Changing a minibinder for a Chloroflexota histidine phosphatase family protein

A tryptophan set in a surface loop was the most distinctive residue of the target site, which also held other aromatic side chains and several arginines. The target was a histidine phosphatase family protein from Chloroflexota, possibly a single domain of it, and the binder was a helical miniprotein of 63 residues. All structures and binding effects described here were computed, not measured.

Target sequence: MKHLIVVRHSVSQQEPGKSSHEWGLTDEGRARLTLLAEQVEKYKLTHIYAGPEPKMELTGQGLAAALGVACTTDNHLHETRRDTAPYFEDVDQFREAIKAAIDEPHALLYGEETFDDAYERVDTRIAELASIHEGQSFGVVTGGTVIALFVNRKAGLDTYKVWRSLRMPCYAVFTLPDLAFVELVTAPFKR

Starting binder: MLTEEERKGAIEEVVKALNKVQVEMFAPEEFDEDLDSEAKSLFSLLKSLDPGAQNFILINFFQ

Folding the sequences together gives this model.
């Protein structure tokens, strides 16, 4: 049985004087990649694809190095687009905006793409990568919102509950080529 | 009124505190309501110092 491992990037370093696209991983975020690699080693991944955001690339490169495989940046595996997200007064208003976009995934309520479009972007690219890696297991590194959408569409799990449950890093497992859901591991660094 | 240097120093201290909270919030399964409240207070303080930075960090802290 072959598997797709969908990974949320690890803990990012907050740097307010830089774009979030320039943020790296914290020391703890890097340390957690060793434990993640130990958990997914059994899946015999042959390649890691990382979204283009620095935290995703660093997570993918670190995971791939620990597993002894190559890492390739893939521009389709980014988080939900959010450069034009509105100003939020507080954490609660932000969470309400995410929940509203989850509830109305066809409506452009948050950023530059609908949540339906974000799901379809990632699903289409994963299907293409699965065809390229026919008969092989591989991993992708992306964002928590994308993972929550993907798990909801493939397995019917509640999107907002999943989104709130994800730690950094974490992963979901699917069969290949069918993309049948196997499990969600929300905190793989916990032993 | 804070000088520019004092304001930048205050922002750096809030960001340092947010980095610690982020690690603690995403650690073991036993999520602590106090850590969520601490994050909210730190974002409120960051908002008073630099609303633009607050919004960008907020979005990326939780996504």

In the starting model, the binder's first helix lay against target Q14, P16 and E28, and its second faced target V91, D92 and R95. The third ran past the tryptophan, target W23, and along target Y87, F88 and F94. Each candidate was made from, and compared with, the best design so far, called the template. Changes always refer to binder residues.

1. The first candidate carried N55Q, which was predicted to hurt binding badly. Binder N55, in the third helix, had hydrogen-bonded to the backbone of target P86 and F88 and rested against Y87. Glutamine holds the same amide one carbon farther out, which might have disturbed that fit, but no reliable complex emerged to show it. The starting design remained the template.

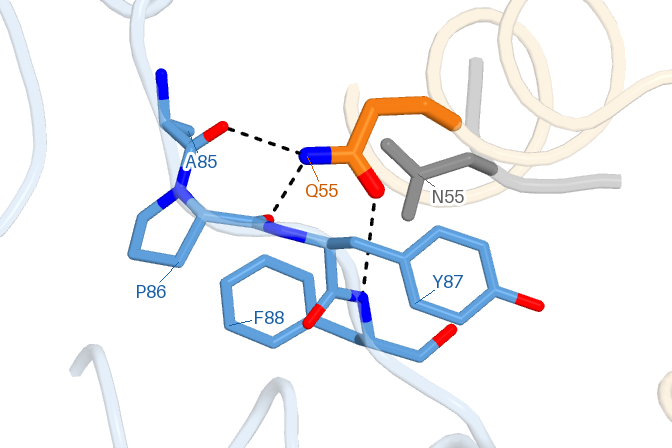
N55Q beside target P86, Y87 and F88, with the old side chain in gray, the new one in orange and target residues in blue. These views use one predicted model apiece and draw its polar contacts as dashes; the discussion ignores those that don't recur across predictions.

2. Between the template and the Q63S candidate, the better predicted binder was the template, by a wide margin. Q63, the binder's last residue, had lain against target E79 and Y110 and hydrogen-bonded to T80, Y110 and T145, while its backbone bonded to R8. The candidate could not be placed with confidence. Serine was perhaps too short to fill this space, and it was dropped.

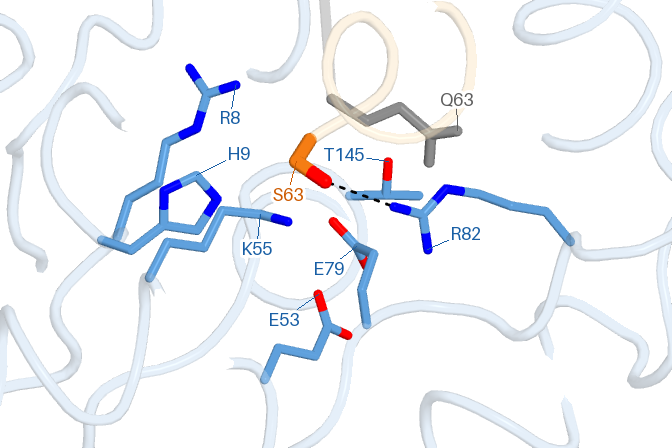
Q63S among target R8, H9, E79, R82 and T145.

3. On the next prediction, N55Q+I57F would make binding stronger. Binder Q55 kept the asparagine's contacts with target P86, Y87 and F88. In the same helix, I57 had touched target Q14, P16 and W23, and F57 retained Q14 and W23, where a flat ring may suit the tryptophan's broad surface. Binder Q54 and L58 also gained contacts with target F88, although N60 lost its hydrogen bond to target R82. Since N55Q alone had failed, I57F appeared to make the difference, at least alongside Q55. Both changes entered the template.

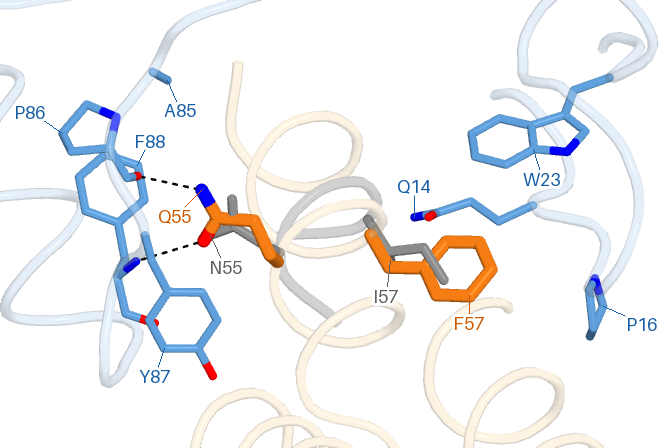
N55Q+I57F with target Q14, P16, W23, P86, Y87 and F88.

4. There was reason to expect that E12D+F26Q would make binding much weaker. Both positions lay in the first helix, and residue 12 only grazed target P16 before and after. Binder F26 had rested on target R167 and M168, with a backbone hydrogen bond to R32. Q26 kept only the R167 contact, and the binder adopted a different pose. Losing the ring was a plausible cause, though E12D could not be excluded. Neither change was kept.

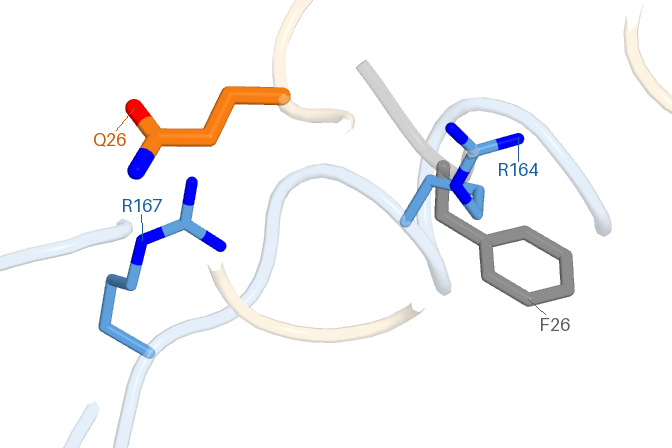
F26Q near target R164 and R167, with the old binder overlaid on the new pose.

5. Next came N19T+F26Q, which was predicted to harm binding severely. Binder N19, in the first helix, had touched target Q13 and Q14 and hydrogen-bonded to the Q14 backbone, whereas the shorter threonine scarcely reached Q14. Q26 hydrogen-bonded to target R167 but again lost M168. The binder shifted, gaining contacts with target R164 and R95 while its first helix let go of target P16 and V11. A second setback involving F26Q suggested a need for the nonpolar ring, without isolating it. The template stood.

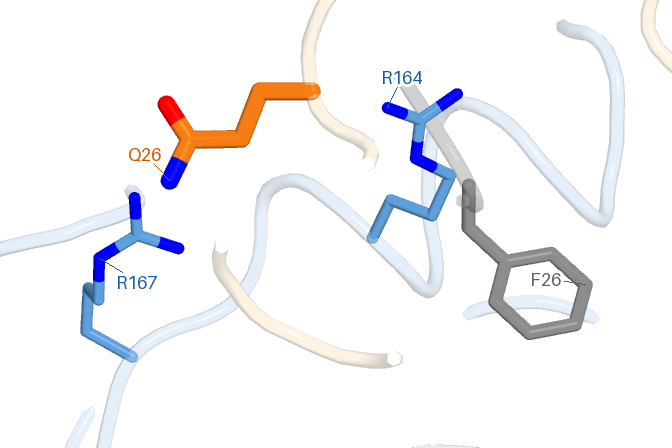
F26Q beside target R164 and R167, with the earlier binder superimposed on the candidate's pose.

6. Of the template and the N60Q candidate, the template was computed to bind far better. Binder N60, late in the third helix, had rested on target W23. Q60 gave up that contact and made a backbone hydrogen bond with target K55. Binder F26 also came away from target R167 and M168, and I59 from target F88. These scattered losses may have mattered more than the longer amide itself. The change was set aside.

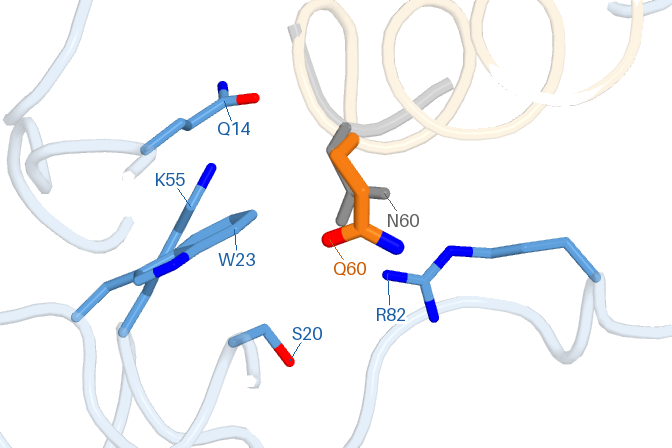
N60Q with target Q14, S20, W23, K55 and R82.

7. According to the model, Q63L would strengthen binding. The terminal glutamine's hydrogen bonds to target T80, Y110 and T145 disappeared. Leucine instead lay against target E79, R82 and F94, and its backbone bonded to H9. Farther away, binder F26 gained a backbone-to-backbone hydrogen bond with target M168, although Q22 lost touch with that residue. Given the result with serine, the site seemed to favor a side chain of moderate size, preferably nonpolar enough to suit F94 and the carbon stems of the charged residues. Q63L joined the template.

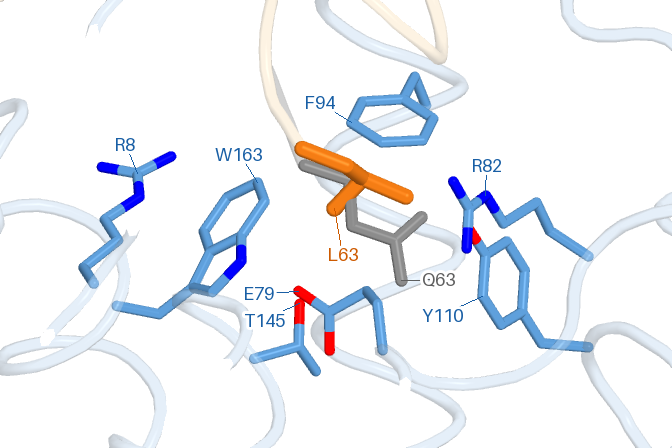
Q63L among target R8, E79, R82, F94, Y110 and T145.

8. F56H was expected to leave binding about the same. Binder F56, in the third helix, had touched target S20 and W23. Histidine kept only W23, and binder I11 lost its contact with target P16. A smaller, more polar ring was apparently enough beside the tryptophan, but it offered no advantage, so F56 stayed.

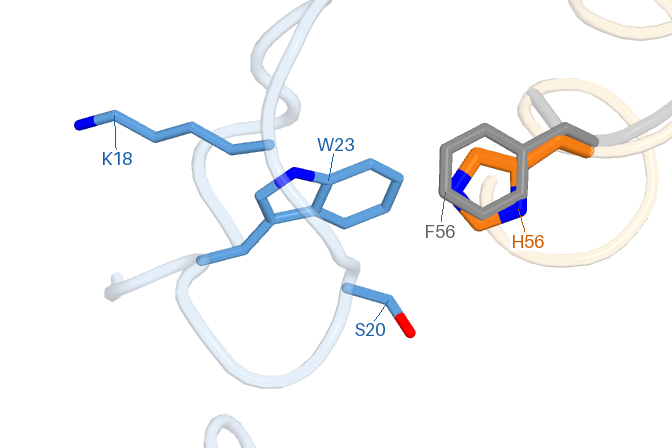
F56H beside target K18, S20 and W23.

9. The following candidate carried F56W+L63F, which was predicted to hurt binding greatly. Binder W56 spread over target E15, P16, K18, S19 and W23, while F63 kept the leucine's contacts and added target I98. However, binder I11 and E12 lost target P16, and V15 lost target Q14. The larger rings may have eased the first helix away from that loop, though neither was tested alone. Both changes were discarded.

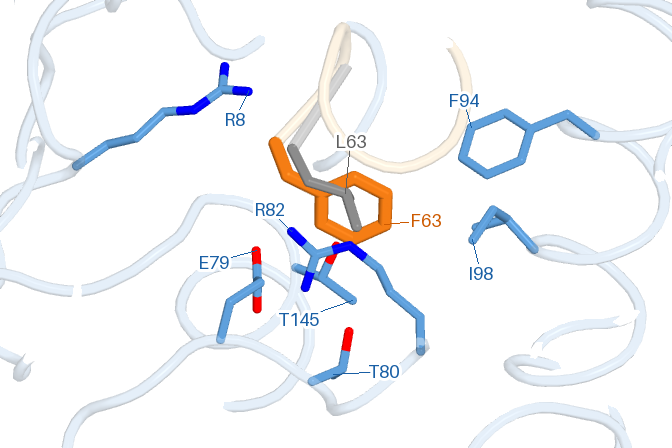
L63F among target R8, E79, R82, F94, I98 and T145.

10. Between the template and the V15I candidate, the prediction strongly favored the template. Valine and isoleucine both sat against target Q14 and P16 from the first helix. The losses came elsewhere: binder P28 left target K190, P51 stopped packing against target Y87, and Q54 lost its hydrogen bond to the target F88 backbone. One extra carbon may have nudged the whole binder, but the local contacts did not explain so large an effect. V15 was retained.

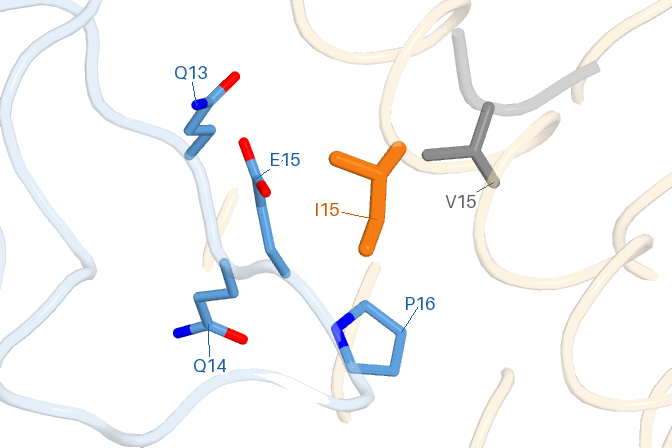
V15I against target Q13, Q14, E15 and P16.

11. On this prediction, P28A would make binding stronger. Binder P28, in the loop after the first helix, had rested on target F189 and K190. Alanine gave up those contacts and formed a backbone hydrogen bond with target R167. Binder E30 gained a similar bond, while A27 lost its own and F26 lost its bond to target R32. Removing proline's rigid ring probably let the loop settle more comfortably around the arginine. P28A was carried forward.

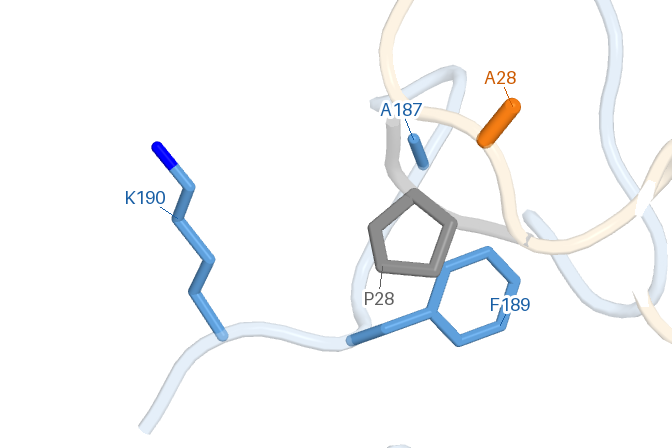
P28A near target A187, F189 and K190.

12. There was reason to expect that V23M+A28G would make binding neither stronger nor weaker. Binder V23, in the first helix, had touched target T26 and E28. Methionine lost T26 but kept E28 and the backbone hydrogen bond to target R32. G28 preserved the backbone bond to target R167, which needed no side chain. The pair seemed tolerated, perhaps because both backbone bonds survived, and the template was unchanged.

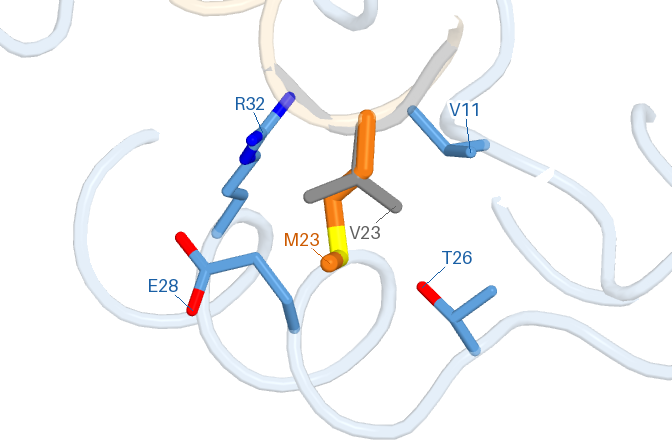
V23M with target V11, T26, E28 and R32.

13. Next was A28M+K40E, predicted to be very damaging to binding. Binder A28 had bonded to target R167 through its backbone. K40, in the second helix, had touched target V91 and formed a salt bridge with D92, despite the like charge of R95 nearby. No dependable pose was found for the candidate. Glutamate may have been repelled by target D92, or methionine may have crowded the loop. Neither change was adopted.

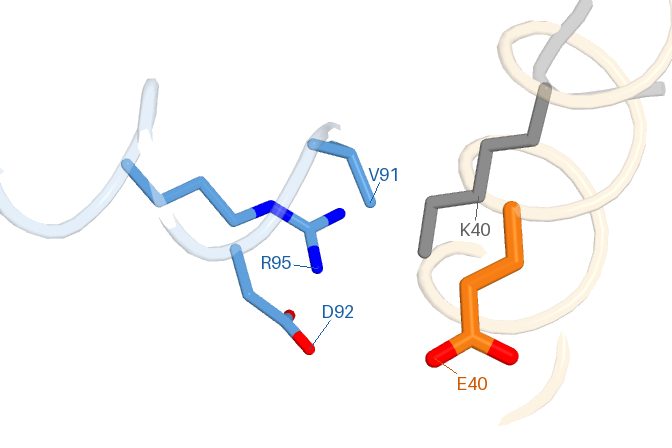
K40E facing target V91, D92 and R95.

14. Of the template and the F43N+F62Y candidate, the better predicted binder was the template. Residue 43, in the second helix, touched target V91 before and after, but asparagine offered less nonpolar surface. Y62, ending the third helix, kept the phenylalanine's contacts with target R8, V91 and F94 but lost R95. Among other shifts, binder E30 lost its hydrogen bond to target R167. Added polarity around V91 was a plausible cause, though the two changes could not be separated. Both were left out.

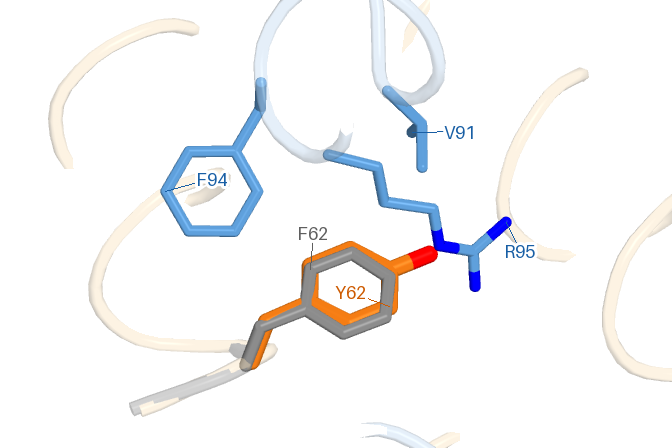
F62Y against target V91, F94 and R95.

15. N60Q, now on a template containing L63 and A28, would by this prediction make binding little different. Binder Q60 kept the asparagine's contact with target W23 and hydrogen-bonded to target K55 through both backbone and side chain. The contrast with candidate 6 suggested that the cost of glutamine depended on the rest of the design. N60 was retained.

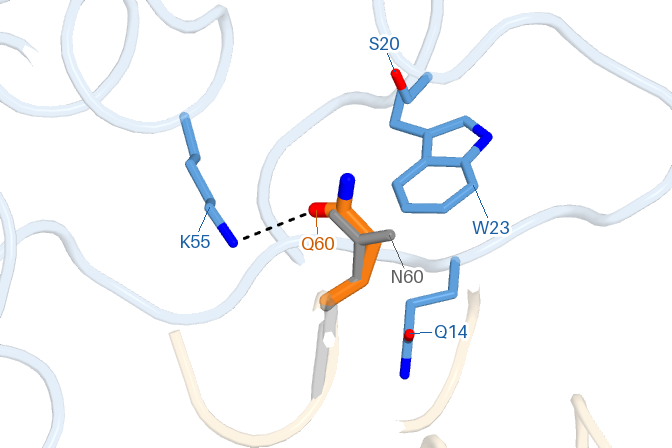
N60Q near target Q14, S20, W23 and K55.

The best design was candidate 11, which carried P28A+N55Q+I57F+Q63L. Its interface was modelled with confidence, and it was predicted to bind far better than the starting design.

Final binder: MLTEEERKGAIEEVVKALNKVQVEMFAAEEFDEDLDSEAKSLFSLLKSLDPGAQQFFLINFFL

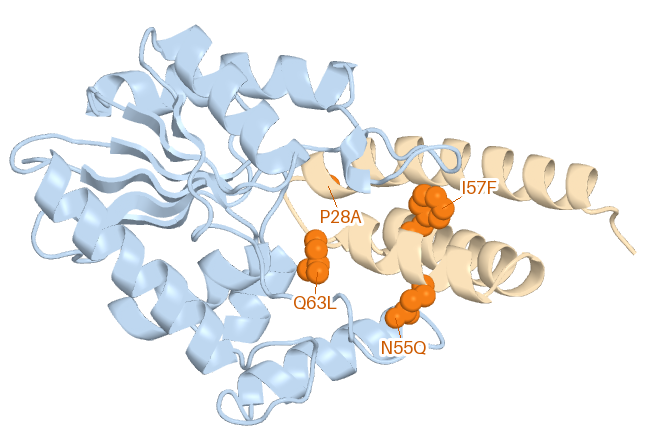
The whole final complex, with the target in pale blue, the binder in pale orange and side chains that differ from the start as orange spheres.

The predictions favored a binder whose third helix carried much of the interface. Against target W23 they favored phenylalanine at binder position 57, beside a modest ring at 56. Binder Q55 bonded to the backbone of the target's P86–F88 loop, but was favored only in company with F57. Near target V91 and F94, the best model used nonpolar binder residues F43, L58, I59 and F62, with leucine preferred at 63. On the other flank, it placed binder V15 and N19 against target Q14, F26 against target M168, and a small residue at 28 whose backbone met target R167. Binder K40 supplied a positive charge opposite target D92.

The predictions argued against serine at 63 and isoleucine at 15, and showed no gain from glutamine at 60. From paired changes, and so less certainly, they also argued against replacing the ring at 26 with glutamine, enlarging both 56 and 63, combining methionine at 28 with an acid at 40, and making positions 43 and 62 more polar.